# Mutating a nanobody against a tRNA adenosine deaminase-associated protein

The starting design is a nanobody whose CDR3 lies along a strand of its target, a tRNA adenosine deaminase-associated protein from Actinomycetes. All structures and binding outcomes here are computed predictions, not laboratory measurements.

Target sequence: MDLDAAIAALRAQRSTGAVLGLLDVDDEFFVLIRPSAGGVRLLISDAVAALDYDIAADVLDLLRVELPPDDDALDDAWPEGDLGIVADLGLPADELEILVSDLELYPDEQLDTIARRCGFAAALDELVGS

Starting nanobody: QVQLVESGGGLVQPGGSLRLSCAASGFPLDDPNMNWYRQVPGQGLEWVTSISADGKQYYADSVKGRFTVSRDNPKSTVSLQMNSLKPEDTGVYYCMAMIHDFIIIVHWGQGTQVTVSS

Predicted complex (target, then binder):
Amino acid sequence: MDLDAAIAALRAQRSTGAVLGLLDVDDEFFVLIRPSAGGVRLLISDAVAALDYDIAADVLDLLRVELPPDDDALDDAWPEGDLGIVADLGLPADELEILVSDLELYPDEQLDTIARRCGFAAALDELVGS
Amino acid sequence: QVQLVESGGGLVQPGGSLRLSCAASGFPLDDPNMNWYRQVPGQGLEWVTSISADGKQYYADSVKGRFTVSRDNPKSTVSLQMNSLKPEDTGVYYCMAMIHDFIIIVHWGQGTQVTVSS
Repeated sequence: MDLDAAIAALRAQRSTGAVLGLLDVDDEFFVLIRPSAGGVRLLISDAVAALDYDIAADVLDLLRVELPPDDDALDDAWPEGDLGIVADLGLPADELEILVSDLELYPDEQLDTIARRCGFAAALDELVGS
Repeated sequence: QVQLVESGGGLVQPGGSLRLSCAASGFPLDDPNMNWYRQVPGQGLEWVTSISADGKQYYADSVKGRFTVSRDNPKSTVSLQMNSLKPEDTGVYYCMAMIHDFIIIVHWGQGTQVTVSS
């Protein structure tokens, strides 16, 4: 599944309210996607995933972010994008930054925390736990 | 166009009852998971209850035994029966739809005000 398909699926929802997409990729990283009138708001939990995943490379292209030259120095998670993407839903940008920079958390744990802080953890747990 | 429209809010005395309704339209798939959230003054958004596409019901501890969620799929509506209301139940109640296909997609309604006050 590619990024353009995910954005198109979100835009096809045609909501009179807010729409948020949450994509977990192979338990290696996640992407938050929030369409807007002239574009899309994006957050990727680990930009280094662009070395191995086309969808992550596409996210970086839309964000106009370049990774450093390929060397062995990249060993930490590298969040990129709109850290305010869910601030209106109850998770301030500085708290989201701390969450996605925490090397002790797996991406599914980070997503669960986002859901809990933004008020939809129980609904998300019900869908995943079914 | 996905549209979630909440109704049924209002002013009620403590111990009273209200029934909220959420009219859902525009979904290309069959019945999504439906949720009720509330924004309580001075507090963040709080999950209240969920009902799955096949009718399983889930409740926050603070509302168990007092609130009942139900759905009428032919009418594309979800209802929230609220009994034994308390002042701490005051807030704006939002209907929310969650679709789990290849990503998790969340839609929100516009909200309906519930005020519990003597």

Numbering runs sequentially along each chain, without an antibody scheme. The nanobody's Ile104, Val106 and Trp108 form backbone hydrogen bonds with target Leu22, Leu20 and Ala18, as neighbouring strands of a sheet do. Side chains of CDR3 rest on the target's flanking helices, while the nanobody's N-terminus follows the target loop from Gln13 to Thr16.

Each candidate mutates the working design, the best nanobody so far.

## 1. Tyr58Leu and Ile103Ser

With Tyr58Leu and Ile103Ser, predicted binding drops. In the working design, Tyr58 rests against target Glu126, and Ile103 against target Leu10 and Leu23. The candidate cannot be placed reliably, but a small, polar serine is plausibly a poor partner for those leucines.

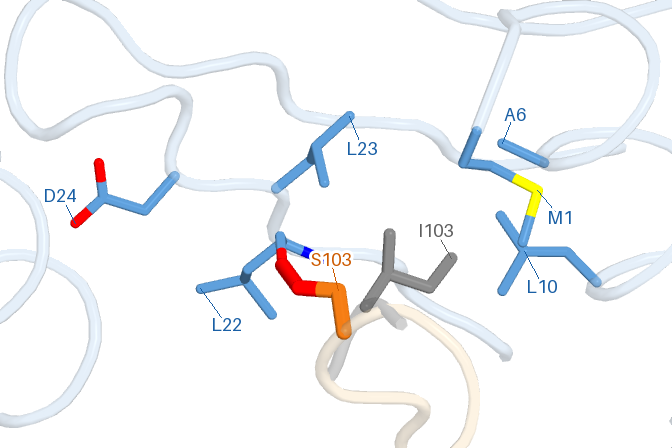
Ile103Ser is shown with the old side chain gray, the new one orange and target residues, including Leu10 and Leu23, blue. Each close-up shows one of several predicted models, with close polar atoms joined by dashes; the text goes by what most predictions agree on, which may be fewer bonds.

## 2. Ile104Leu and Val106Ala

Following Ile104Leu and Val106Ala, the modelled complex is less stable. Both original residues pair with the target strand, and both branch at the beta carbon, which favors an extended backbone. Losing that preference or valine's bulk may matter, though the new arrangement is uncertain.

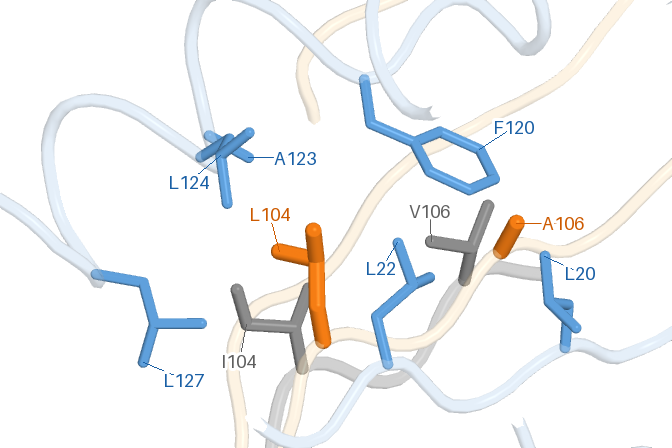
Ile104Leu and Val106Ala appear with target Leu20, Leu22, Phe120 and Leu124.

## 3. Asn35Arg and Ile105Val

Asn35Arg with Ile105Val seems to hurt predicted binding. Asn35 only grazes target Ala123, whereas Ile105 sits against target Leu10 and Gln13. No dependable pose emerges, so either shorter packing from valine or crowding from arginine could be responsible.

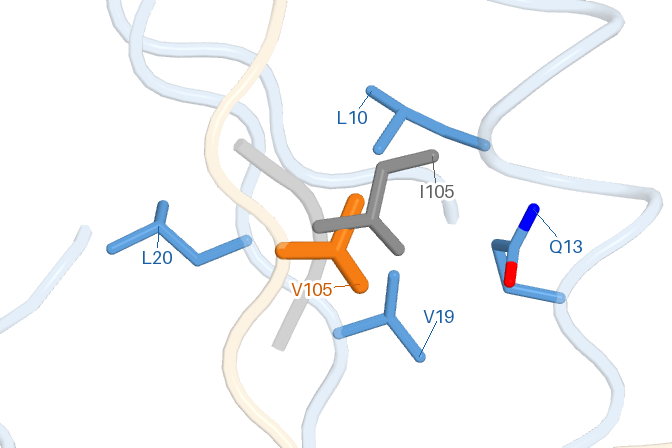
Ile105Val is shown near target Leu10, Gln13 and Val19.

## 4. Asn33Asp and Val106Arg

The candidate carries Asn33Asp and Val106Arg, and computed binding falls. Asn33 touches target Leu127, and Val106 pairs with target Leu20. Both mutations bring charge toward hydrophobic surface, where shedding water is costly. This remains an inference, as the candidate's position is unresolved.

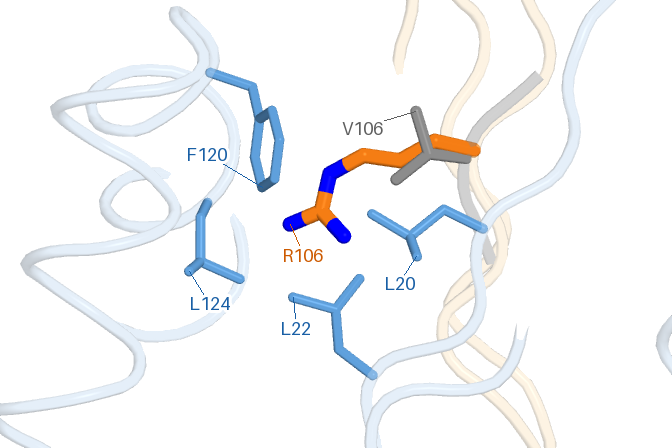
Val106Arg is laid onto the working design's pose beside target Leu20, Leu22, Phe120 and Leu124.

## 5. Tyr58Phe and Ile105Asp

After Tyr58Phe and Ile105Asp, the complex is predicted to be less stable, and the starting design stays in place. Tyr58, beside target Glu126, loses its hydroxyl, while a carboxylate replaces the hydrocarbon against target Leu10. The latter looks more disruptive, but there is no trustworthy structure to check.

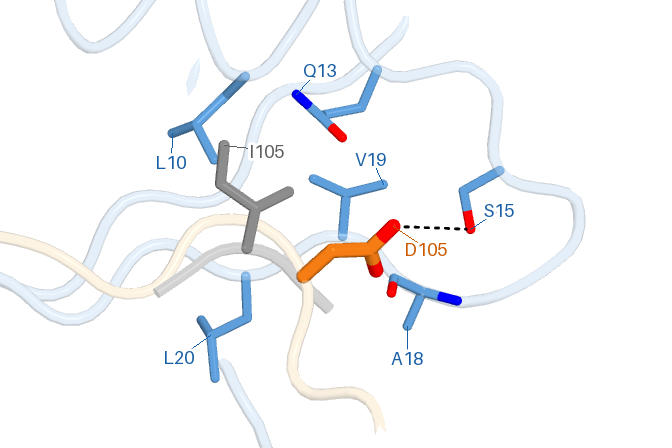
Ile105Asp appears with target Leu10, Gln13 and Val19.

## 6. Asn33Val and His107Thr

Asn33Val with His107Thr seems to help predicted binding greatly, and both enter the working design. Position 33 shifts its contact from target Leu127 to Glu126. His107 hydrogen-bonds to target Gln13 and Ser15, which threonine merely brushes.

Elsewhere, Ile103 gains packing against target Gly21 and Leu22, and the Trp108 backbone bonds to target Ser15, while the nanobody's N-terminus loses some loop contacts. Beta-branched threonine may help the strand settle, although the two mutations' effects cannot be separated.

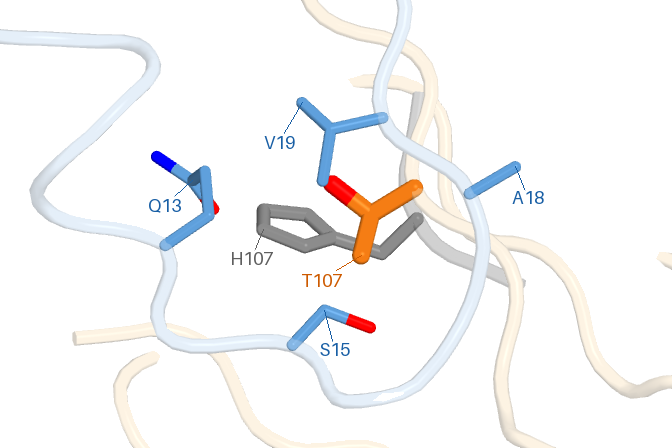
His107Thr is shown among target Gln13, Ser15, Ala18 and Val19.

## 7. Ser52Phe and Thr107Ser

With Ser52Phe and Thr107Ser, modelled binding drops sharply. Ser52 hardly reaches target Glu126; phenylalanine covers it and target Leu127, while Val33 loses its own contact with that glutamate. Ser107, like threonine, touches the target only lightly. The ring may displace Val33, or serine may support the strand less well.

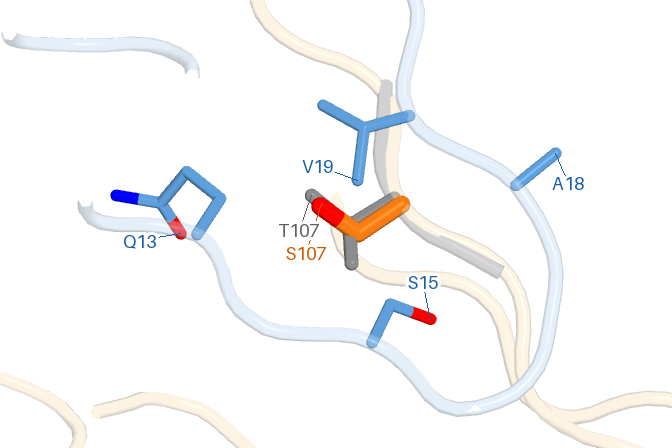
Thr107Ser appears beside target Gln13, Ser15, Ala18 and Val19.

## 8. Ile103Ser and Ile104Leu

Following Ile103Ser and Ile104Leu, the computed complex is far less stable. Ile103 lies across target Gly21, Leu22 and Leu23, and Ile104 pairs with target Leu22. The replacements' contacts are unknown, but each has now fared poorly in two combinations, suggesting that this stretch depends on hydrophobic bulk and shape.

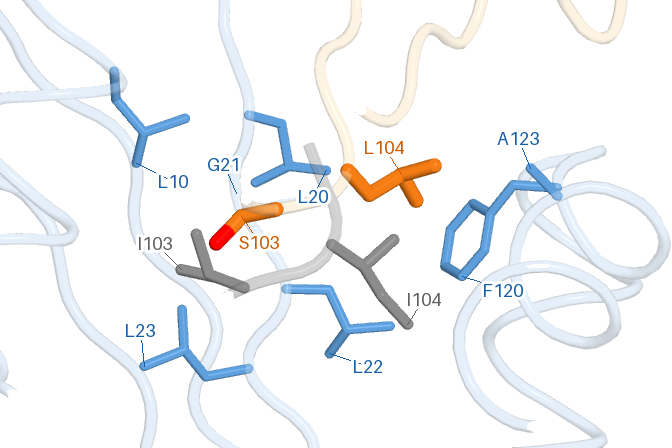
Ile103Ser and Ile104Leu are shown with target Gly21, Leu22 and Leu23.

## 9. Met96Ile and Ile105Leu

Met96Ile with Ile105Leu seems to hurt predicted binding badly. Met96 meets target Phe120, and Ile105 fits against target Ala9, Leu10 and Gln13. Both replacements stay hydrophobic, yet the candidate finds no convincing placement. Side-chain shape probably matters at one or both sites.

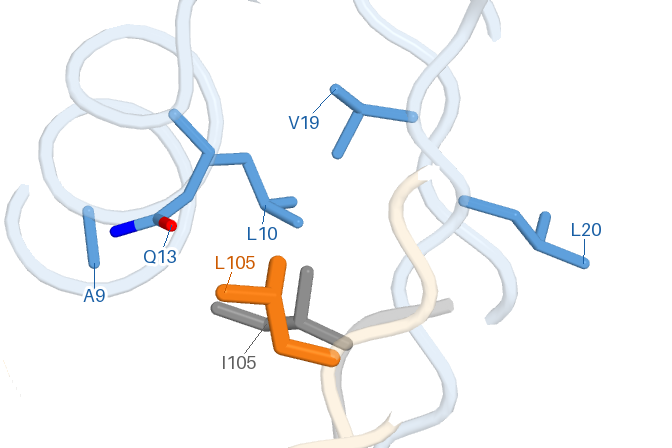
Ile105Leu appears with target Ala9, Leu10 and Gln13.

## 10. Ile103Leu and Val106Leu

The candidate carries Ile103Leu and Val106Leu, and computed binding rises sharply. Both are carried forward. Leu103 keeps contact with target Gly21 and Leu23, and trades target Leu22 for Ala6 on the helix. Leu106 preserves the backbone bond to target Leu20 and now reaches target Phe120. Fuller hydrophobic packing on an intact strand is a likely explanation, and beta branching is evidently dispensable at these positions.

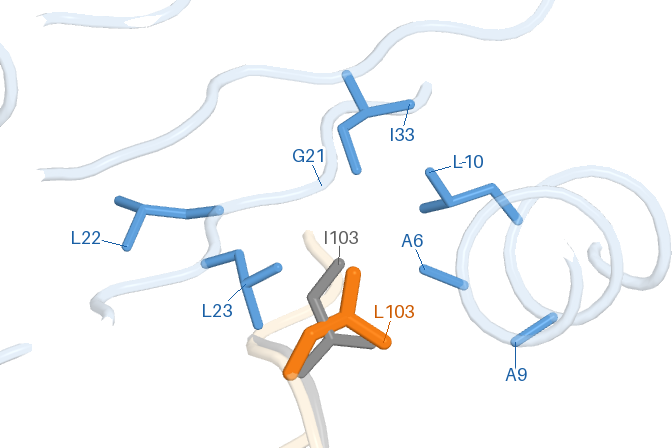
Ile103Leu is shown among target Ala6, Leu10, Gly21 and Leu23.

## 11. Asn35Met and Leu106Lys

After Asn35Met and Leu106Lys, the complex is predicted to be much less stable. Asn35 has little contact to lose, but Leu106 presses against target Phe120. Lysine offers length with a charged tip, probably unwelcome on that oily surface. The candidate's geometry is too uncertain to confirm this.

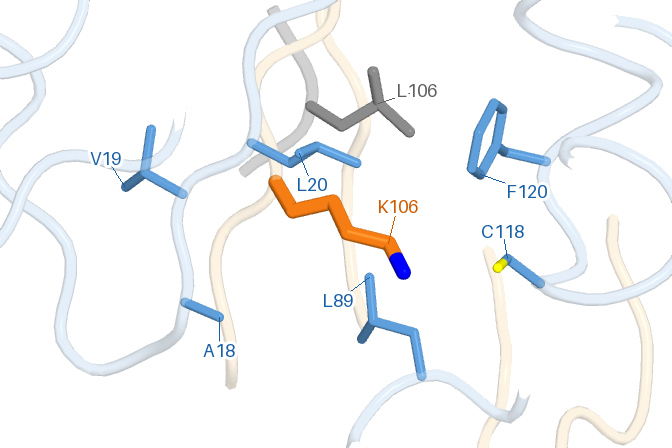
Leu106Lys appears near target Leu20, Leu89 and Phe120.

## 12. Ser52Pro and Thr107Glu

Ser52Pro with Thr107Glu seems to weaken predicted binding greatly. Proline keeps serine's contact with target Glu126. Where Thr107 rests on target Ser15, glutamate hydrogen-bonds to it and touches target Gln13 and Val19. Meanwhile, the nanobody's Val2 exchanges backbone bonding with target Arg14 and Ser15 for Gln13. That shift, or proline's rigidity, may outweigh the added contacts.

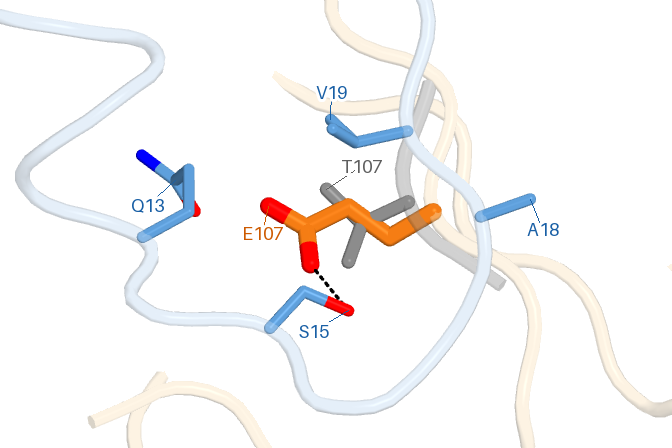
Thr107Glu is shown with target Gln13, Ser15 and Val19.

## 13. Ile104Leu and Ile105Pro

With Ile104Leu and Ile105Pro, modelled binding falls steeply. Ile104 pairs with target Leu22, and Ile105 contacts target Ala9, Leu10 and Gln13. Proline lacks an amide hydrogen and fits regular strands poorly, so it may distort the pairing, though no reliable pose shows this.

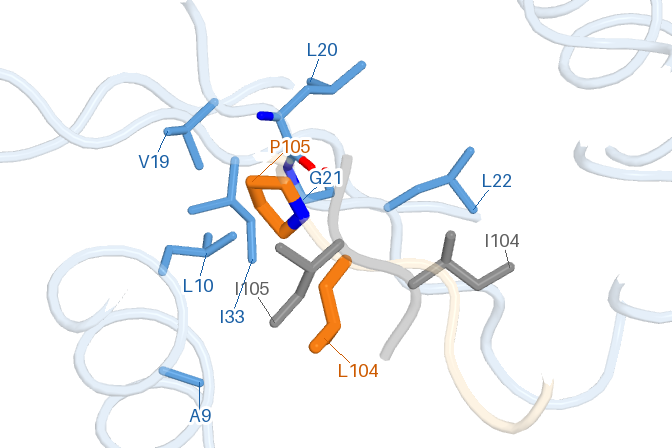
Ile104Leu and Ile105Pro are laid onto the working design's pose near target Ala9, Leu10 and Leu22.

## 14. Val33Arg and Leu106Tyr

Following Val33Arg and Leu106Tyr, the computed complex is far less stable. In the working design, Val33 now lies against target Ala123 and Leu127, and Leu106 against target Phe120. Larger, more polar replacements may overfill these nonpolar sites, but where they would sit is unclear.

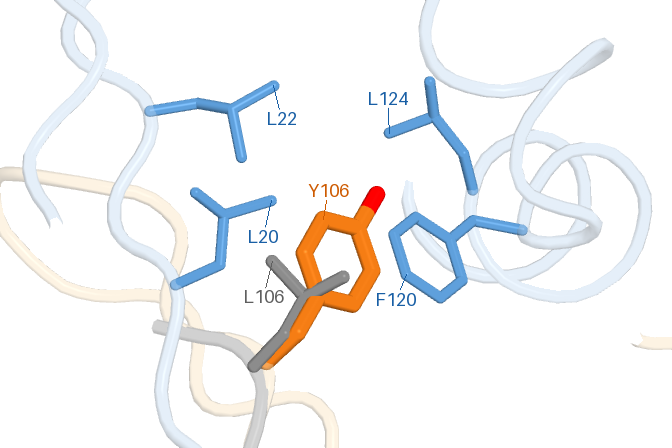
Leu106Tyr appears among target Leu20, Leu22, Phe120 and Leu124.

## 15. Ile99Tyr and His100Arg

Ile99Tyr with His100Arg seems to help predicted binding, and both join the working design. Ile99 only skims target Gln13 and Leu127, whereas the longer, polar tyrosine hydrogen-bonds to that glutamine. Arg100 retains histidine's contact with target Leu127, which Ile104 now also reaches. The new bond and the extra packing may both contribute.

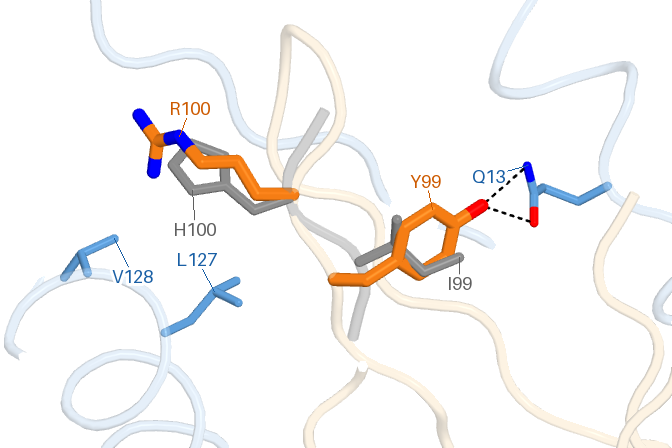
Ile99Tyr and His100Arg are shown with target Gln13, Leu127 and Val128.

## 16. Leu106Tyr and Thr107Tyr

The candidate carries Leu106Tyr and Thr107Tyr, and computed binding drops sharply. Leu106 nestles against target Leu20 and Phe120, while Thr107 lightly touches the target's loop and strand. Adjacent aromatic rings may be too bulky for the strands to meet, although the prediction settles on no clear arrangement.

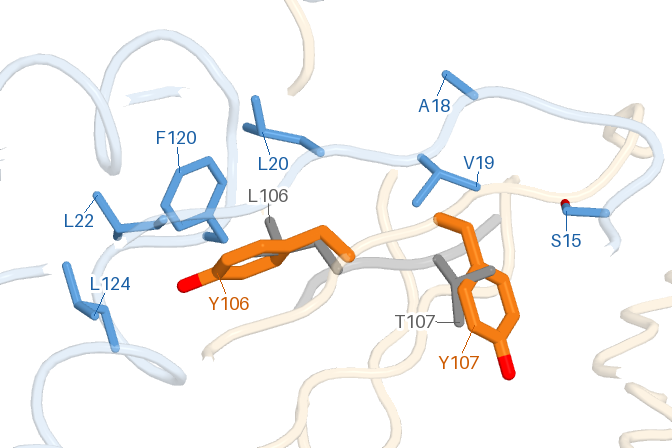
Leu106Tyr and Thr107Tyr appear with target Ser15, Val19, Leu20 and Phe120.

## 17. Arg100Met and Leu106Val

After Arg100Met and Leu106Val, the modelled complex is much less stable. Methionine keeps arginine's contact with target Leu127. Valine keeps the backbone bond but loses leucine's packing against target Leu20 and Phe120, although the nanobody's Tyr37 gains contact with the latter. Together with candidate 10, this suggests that leucine's reach matters, but losing arginine's charge could also contribute.

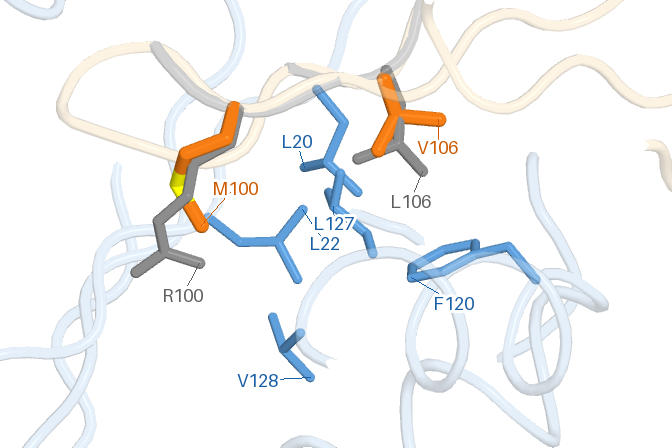
Arg100Met and Leu106Val are shown near target Leu20, Phe120 and Leu127.

## 18. Phe102Leu and Ile104Gly

Phe102Leu with Ile104Gly seems to hurt predicted binding severely. Phe102 spreads over target Met1, Ala5, Ala6 and Ala9, and Ile104 bridges target Leu22 and Leu127. The new contacts cannot be read with confidence, but leucine offers less surface, and glycine removes a side chain while probably loosening the strand.

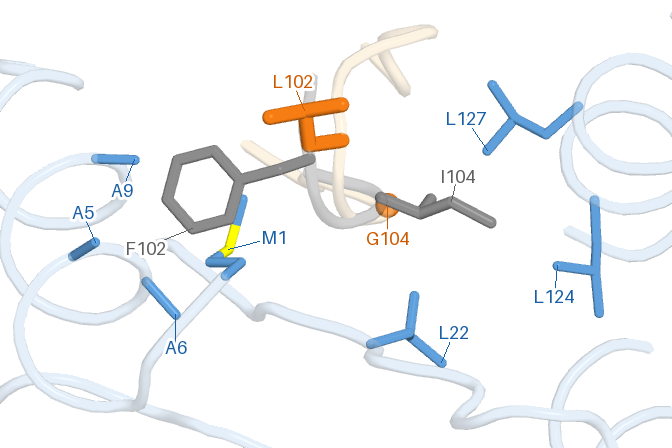
Phe102Leu and Ile104Gly appear with target Met1, Ala6, Leu22 and Leu127.

## The final design

Candidate 15 is the best overall, with a confidently modelled interface and far better predicted binding than the start. It carries Asn33Val, Ile99Tyr, His100Arg, Ile103Leu, Val106Leu and His107Thr.

Final nanobody: QVQLVESGGGLVQPGGSLRLSCAASGFPLDDPVMNWYRQVPGQGLEWVTSISADGKQYYADSVKGRFTVSRDNPKSTVSLQMNSLKPEDTGVYYCMAMYRDFLIILTWGQGTQVTVSS

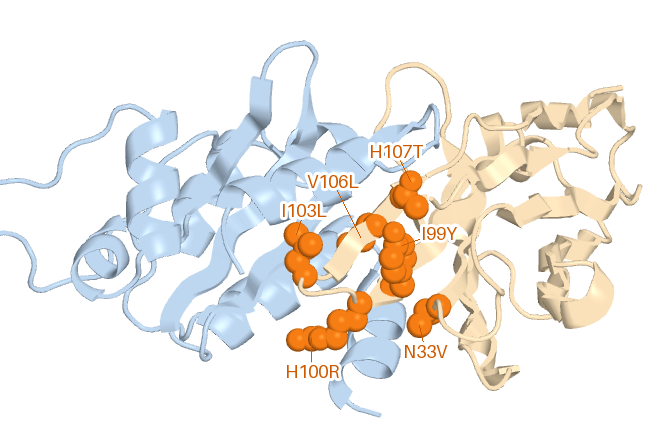
The whole complex shows the target in pale blue and the nanobody in pale orange, with side chains that differ from the start as orange spheres.

## What this target wants from a binder

The predictions favor a binder that pairs its backbone at positions 104, 106 and 108 with target Leu22, Leu20 and Ala18. Because mutations come in pairs, individual side-chain preferences are inferences.

Along this strand, they favor closely fitted hydrophobic residues: Phe102, Leu103 and Ile105 against the target's first helix, Ile104 against target Leu22 and Leu127, and Leu106 reaching target Phe120. Compact threonine suits position 107. Around the strand, they favor Val33 and Arg100 beside target Leu127, and Tyr99 bonding to target Gln13.

They disfavor charge at 33 or 105 through 107, serine at 103, glycine or proline within the strand, and either shorter or aromatic side chains at 106. Even conservative replacements of Ile104 and Ile105 occur only in candidates with weaker predicted binding, so both are best kept.